Biochemist: The target is a colanic acid biosynthesis acetyltransferase from a Verrucomicrobiota bacterium, possibly just one domain.

Target sequence: MANALCACSGNSAVFEAKIEGTPFVHSRARIAIPWNLTLRDRACVGDRSNAYSLGEIEVGERATVAQEVYLSTASHDFSQASMPLTVAKISVGADAFIGARAFVLPGVTIGERSVIGACSVVTEDVPSDVFAAGNPCRVLRPR

The starting design is a 63-residue minibinder: QRVFFSDDEFNKRERETIKDILGELGVEVDDDDFSFDEDDLSFLSDDEAKIVKDFLEFFFIRN

Structure prediction before any mutation:
């Protein structure tokens, strides 16, 4: 079975990811644990982005993870001493767009068709069909 | 064998997507250089204007 989806990109870690259809992963994208990453049809993972998949990461159909986005399924820095380390799944909904340099915390679900503004820090779930941005990221208005 | 977008095709898709997003926010940018007049953002809230400016800085920072 050909794992050709990333041969042109030069990113060998994608060969071990869970692939549906024809996603695109930039050659300089980083993937921590590839078998925890699921990429659906036409998902895009951008230049120098980091799929920090100590926990599971799912990137939905036609969703875009733009350049230098950090999808962090694990965090060493909690705001309080209640938990030293959390590992939790990140889900990016179909047709969602995560703007460049956004940082997504463990356990976040980004709803389908939602847009995360560049440089946002996404600390909580984002519903479907919204524009959201900021640090911390918040819903700004419906799409 | 593979069906990949080239790096050029990925950039084109990303640019079109961002252009569509900005259009939904009411911002029209020039296709040739992704430029705009800052006075044309006066109808946006400060938060919305920051989103637009951050998206556009992303294009210029890329190369």
């Amino acid at each position: 079975m050909a794992n050709a989806l990333c041969a042109c990109s030069g990113n060998s870690a994608v060969f071990e990811a869970k692939i549906e259809g024809t996603p695109f992963v930039h050659s300089r994208a980083r993937i921590a644990i590839p078998w925890n990453l699921t990429l659906r049809d036409r998902a895009c993972v951008g230049d120098r982005s980091n799929a920090y998949s100590l926990g599971e990461i799912e990137v939905g159909e036609r969703a875009t993870v733009a350049q230098e986005v950090y999808l962090s399924t694990a965090s060493h820095d909690f705001s309080q001493a209640s938990m030293p380390l959390t590992v939790a799944k990140i889900s990016v909904g179909a047709d969602a767009f995560i703007g460049a340099r956004a940082f997504v915390l463990p356990g976040v679900t980004i709803g389908e068709r939602s847009v995360i503004g560049a440089c946002s820090v996404v600390t909580e779930d984002v519903p479907s069909d919204v524009f959201a941005a900021g640090n911390p990221c918040r819903v700004l208005r419906p799409r | 064998q593979r069906v990949f977008f080239s790096d050029d095709e990925f950039n084109k898709r990303e640019r079109e997507t961002i252009k569509d997003i900005l259009g939904e926010l009411g911002v029209e940018v020039d296709d040739d250089d992704f430029s705009f007049d800052e006075d044309d953002l006066s109808f946006l809230s400060d938060d919305e204007a920051k989103i637009v400016k951050d998206f556009l800085e992303f294009f210029f920072i890329r190369n």

What is the site like?

Structural biologist: It is mostly loops, with hydrophobic target residues such as Phe24, Phe97 and Phe131 alongside Arg42, Arg141 and Arg143. All structures and binding outcomes here are predictions, with no affinity measurements behind them. Each design edits the template, meaning the best binder so far.

Biochemist: What does Ser6 to Thr do?

Structural biologist: It is predicted to be tolerated, and the template stays. Serine, in a binder loop, has no lasting contact, and threonine only grazes target Phe24.

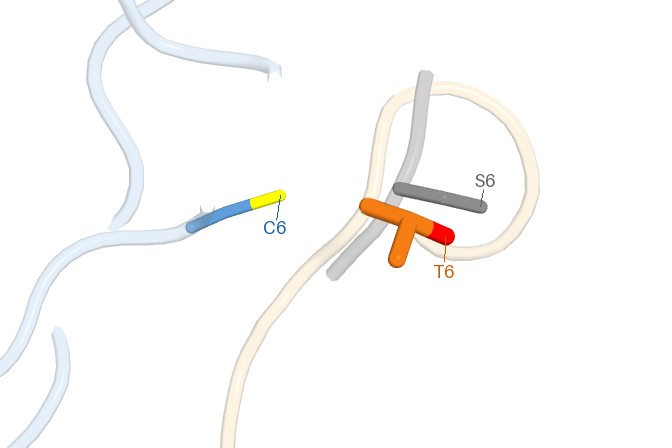
Ser6 to Thr near target Cys6, with the old side chain gray, the new one orange and target residues blue. Throughout, dashed lines are the polar contacts of just the one model drawn; the text counts only contacts that most of the models share.

Biochemist: And Arg2 to Val with Leu25 to Glu?

Structural biologist: The calculation disfavors the pair, finding no reliable pose. Binder Arg2 only brushes the target, whereas Leu25, in helix 1, rests against target Phe131 and Arg141. A charge beside that aromatic ring may be costly, though neither edit is isolated.

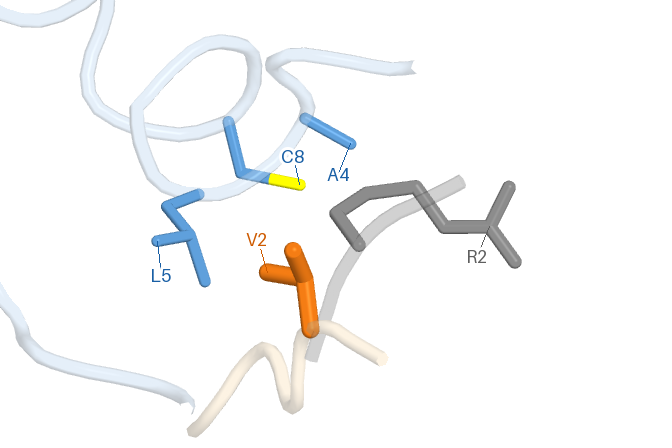
Arg2 to Val, overlaid on the template's pose, with target Ala4, Leu5 and Cys8.

Biochemist: What about Gln1 to Ser?

Structural biologist: Predicted affinity is about unchanged, so the template stands. This terminal glutamine hardly reaches target Ala4, and serine's placement is uncertain.

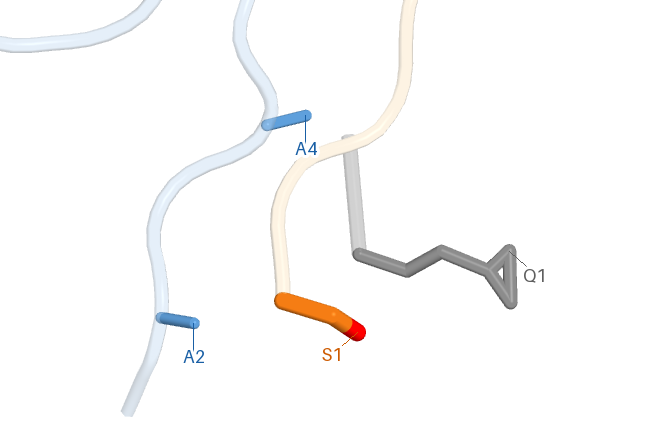
Gln1 to Ser with target Ala2 and Ala4.

Biochemist: Glu24 to Arg?

Structural biologist: It is predicted to be damaging, and is dropped. The helix 1 glutamate lies against target Phe131, forms a salt bridge with Arg143 and hydrogen-bonds through its backbone to Arg141. No dependable pose emerges with arginine, plausibly because attraction becomes repulsion.

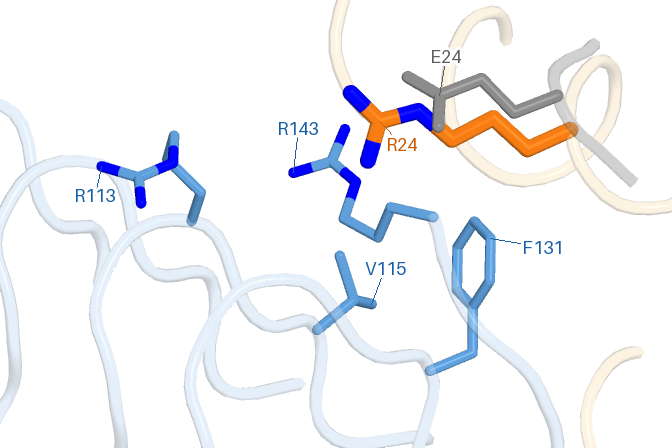
Glu24 to Arg, overlaid on the template's pose, with target Arg113, Phe131 and Arg143.

Biochemist: How about Arg13 to His, Leu25 to Arg, Glu48 to Ile and Asp54 to Glu together?

Structural biologist: Predicted affinity decreases, and the pose is unresolved. Binder Arg13 normally hydrogen-bonds to target Thr64 and the backbone of Arg42 and Arg62, while Asp54 is peripheral. The design also removes binder Glu48's salt bridge to target Arg141 and replaces neighboring Leu25 with a positive charge, so several causes are possible.

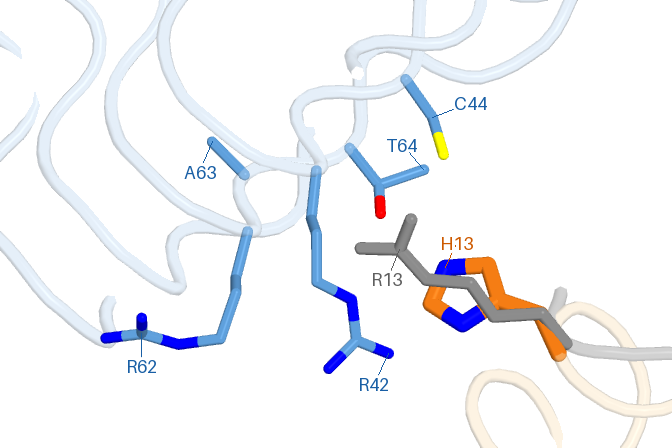
Arg13 to His, overlaid on the template's pose, with target Arg42, Arg62 and Thr64.

Biochemist: Glu14 to Ser, Glu24 to Leu and Leu25 to Met?

Structural biologist: The modelled interface deteriorates, with no trustworthy placement. Serine may be too short to replace binder Glu14 against target Phe97, and leucine cannot pair with target Arg143. Methionine's share is unknown.

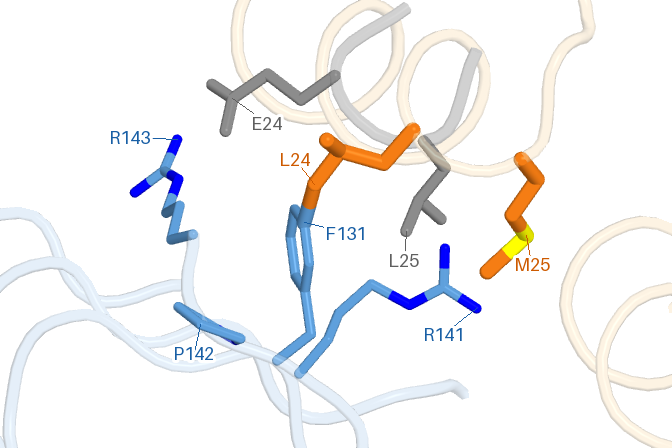
Glu24 to Leu and Leu25 to Met with target Phe131, Arg141 and Arg143.

Biochemist: Arg13 to Gln with Phe58 to Tyr?

Structural biologist: This is disfavored by the calculation and discarded. It alters both binder Arg13's hydrogen bonding and the helix 3 ring lying against target Gln67 and Ala100. Without a credible pose, I cannot apportion blame.

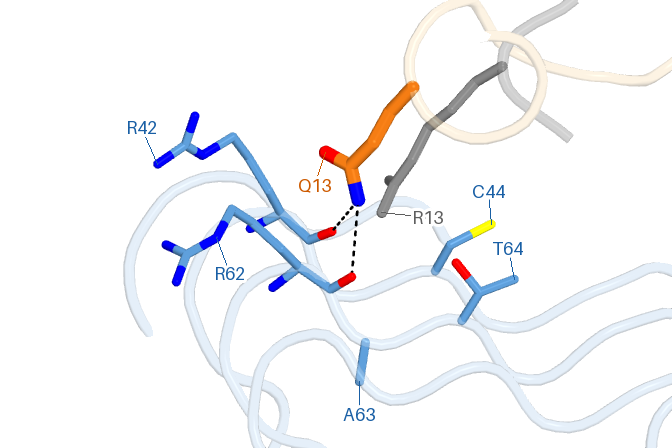
Arg13 to Gln with target Arg42, Arg62 and Thr64.

Biochemist: Phe4 to Ser with Leu25 to Phe?

Structural biologist: Together they are predicted to be damaging, leaving the pose uncertain. Binder Phe4 only skims target Leu5 and Pro23, and position 25 stays hydrophobic, so the contacts offer no clear explanation.

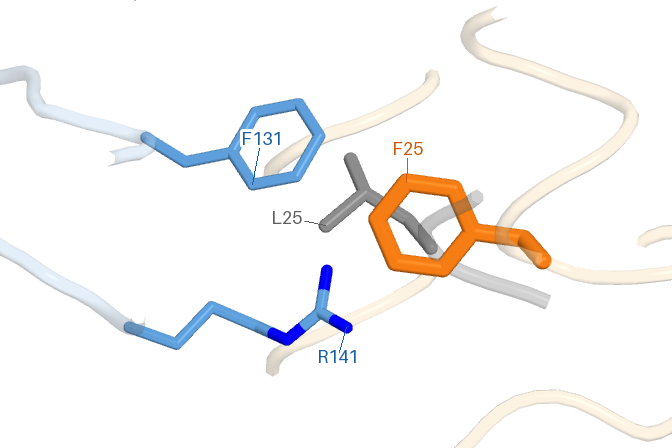
Leu25 to Phe with target Phe131 and Arg141.

Biochemist: And Phe10 to Trp with Leu25 to Phe?

Structural biologist: That is predicted to be tolerated, without displacing the template. Tryptophan, in helix 1, keeps target Cys44 and Gly46 but trades Phe24 for Thr64. Binder Phe25 retains leucine's partners, suggesting that the previous design suffers from losing Phe4, or from that particular combination.

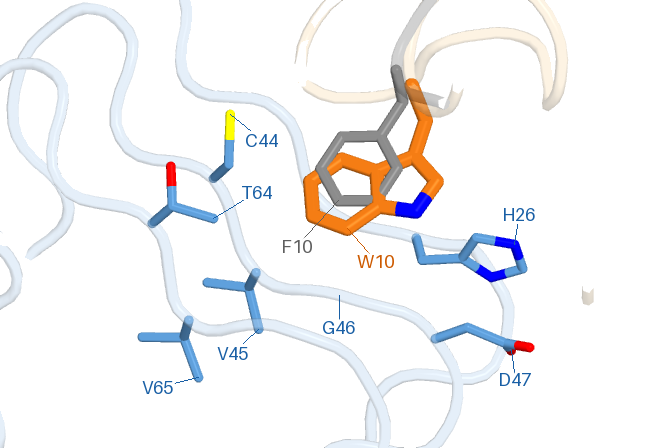
Phe10 to Trp with target Cys44, Gly46 and Thr64.

Biochemist: Phe5 to Met?

Structural biologist: Predicted affinity increases, and this becomes the template. The loop residue keeps target Phe24 and adds Cys44, perhaps because a flexible chain fits where a rigid ring cannot. Binder Phe4 gains target Ser9, while binder Arg13 and Glu14 lose Cys44 and Phe97, respectively.

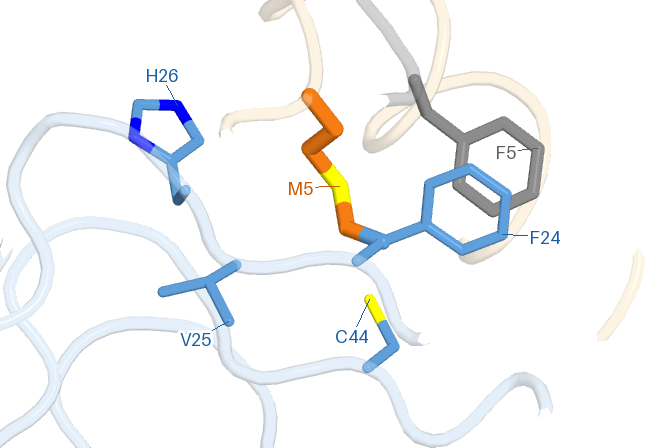
Phe5 to Met, with the old binder overlaid on the new pose, near target Phe24 and Cys44.

Biochemist: Val3 to Phe with Phe55 to Leu?

Structural biologist: The calculation is about neutral, so neither is kept. The pose shifts, and binder position 3 moves from target Val14 to Ala4. In helix 3, leucine holds target Phe97 but gives up Gly99, Val115, Gly117 and Ala118.

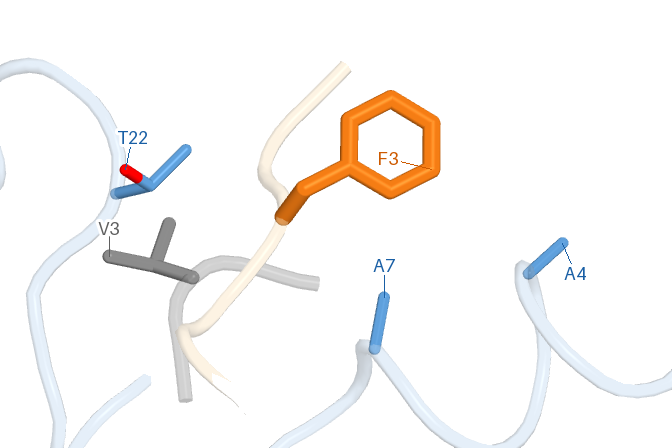
Val3 to Phe, with the old binder overlaid on the new pose, near target Ala4, Ala7 and Thr22.

Biochemist: Asp20 to Ser with Glu24 to Asp?

Structural biologist: The modelled interface improves, and both carry forward. Binder Asp24 preserves the contact with target Phe131 and the salt bridge to Arg143. Ser20 lightly touches that arginine, where Asp20 has no stable partner. The shorter acid may fit better, but either edit could be responsible.

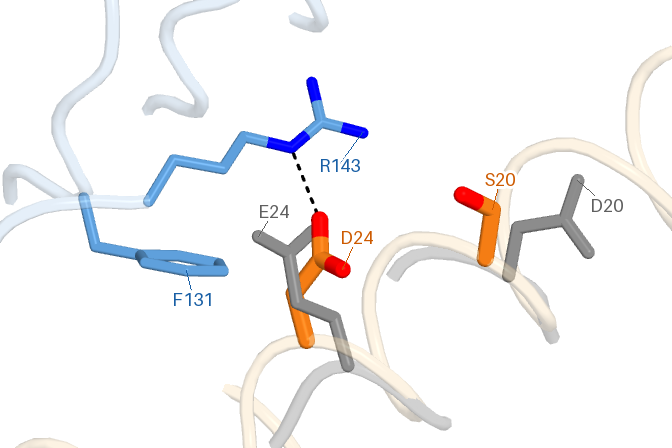
Glu24 to Asp and Asp20 to Ser with target Phe131 and Arg143.

Biochemist: Phe55 to Leu alone?

Structural biologist: On this template it is predicted to be advantageous, and is retained. Leucine again keeps only target Phe97. Binder Ile51 gains target Phe131, while Ile18 loses Phe97. Less bulk may let the helices settle differently, though its earlier neutral showing suggests that context matters.

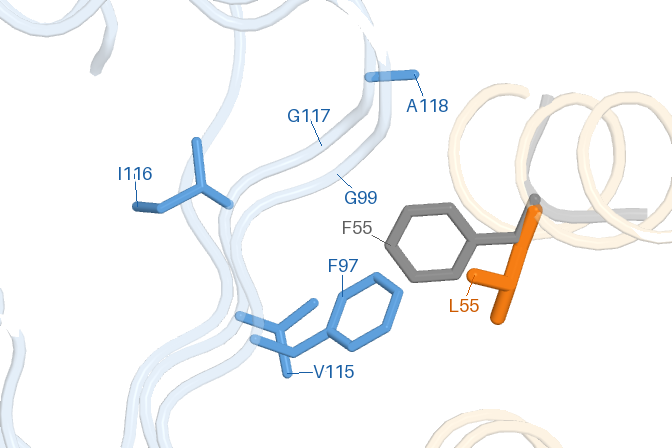
Phe55 to Leu with target Phe97, Gly99, Val115 and Gly117.

Biochemist: Val3 to Ala, Asp7 to Tyr, Asn11 to Leu and Arg13 to Gln?

Structural biologist: The set is favored by the calculation and becomes the template. Binder Tyr7 lies against target Phe24, which aspartate merely grazes, and Ser20 gains a hydrogen bond to target Arg143. Binder Gln13 keeps the bond to target Arg42's backbone but loses Arg62 and Thr64. Binder Ala3 stays marginal, and Leu11 has no regular partner. Aromatic packing may help, but no edit earns individual credit.

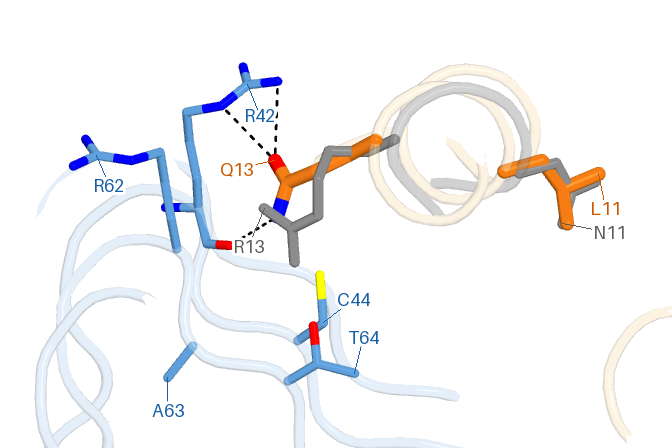
Arg13 to Gln and Asn11 to Leu with target Arg42, Arg62 and Thr64.

Biochemist: Ser6 to Thr, Glu14 to Gln and Phe43 to His?

Structural biologist: Predicted affinity increases, and all are adopted. Binder Gln14 touches and hydrogen-bonds to target Thr64, whereas glutamate has no persistent contact by now. The binder's own Arg62 gains a salt bridge to target Glu68. Thr6 still only brushes the target and position 43 remains uninvolved, so the amide is a plausible but unproven contributor.

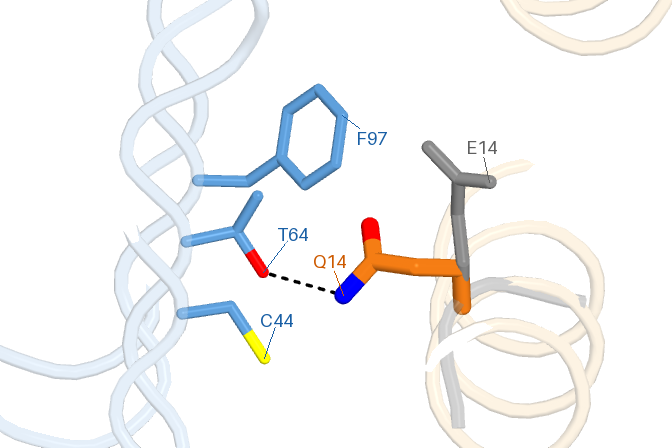
Glu14 to Gln with target Cys44, Thr64 and Phe97.

Biochemist: Phe58 to Tyr with Ile61 to Ser?

Structural biologist: The pair is predicted to be tolerated, and the template remains. Tyrosine meets target Ala66, Gln67 and Phe97 rather than Ala100, Arg101 and Ala118, and the backbone hydrogen bond to Gln67 and salt bridge to target Glu68 disappear. Gains and losses may cancel. Binder position 61 stays outside the interface.

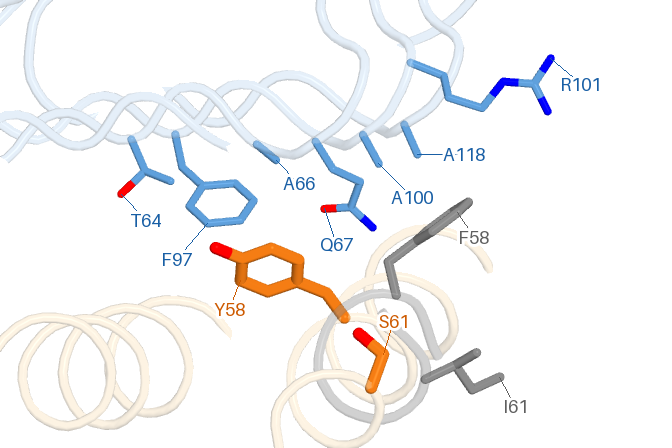
Phe58 to Tyr and Ile61 to Ser with target Ala66, Gln67, Phe97 and Ala100.

Biochemist: Which design is best overall?

Structural biologist: The template that introduces Thr6, Gln14 and His43, which is predicted to bind far better than the start.

Its sequence is: QRAFMTYDEFLKQQRETIKSILGDLGVEVDDDDFSFDEDDLSHLSDDEAKIVKDLLEFFFIRN

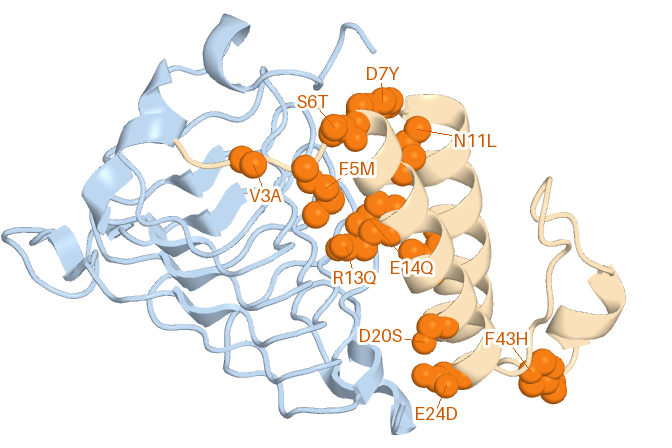
The final complex, target pale blue and binder pale orange, with side chains that differ from the start as orange spheres.

Biochemist: So what does this target want?

Structural biologist: The predictions favor hydrophobic cover for its aromatic residues. Binder Met5, Tyr7 and Phe10 surround target Phe24, with Phe4 nearby against Val14, Phe15 and Ile19. Binder Thr17, Ile21 and Leu55 cover target Phe97, while Ile21, Leu25 and Ile51 meet Phe131. An aromatic ring suits binder position 58.

They also favor acids at binder positions 24 and 48, facing target Arg143 and Arg141, and hydrogen-bonding groups at 13, 14 and 20. Avoid a positive charge at 24. Charge at 25, serine at 4 and removing either acid also look risky, though that evidence comes mostly from combined edits. Bigger is not always better: leucine at 55 touches less of the target than phenylalanine, yet can be favored.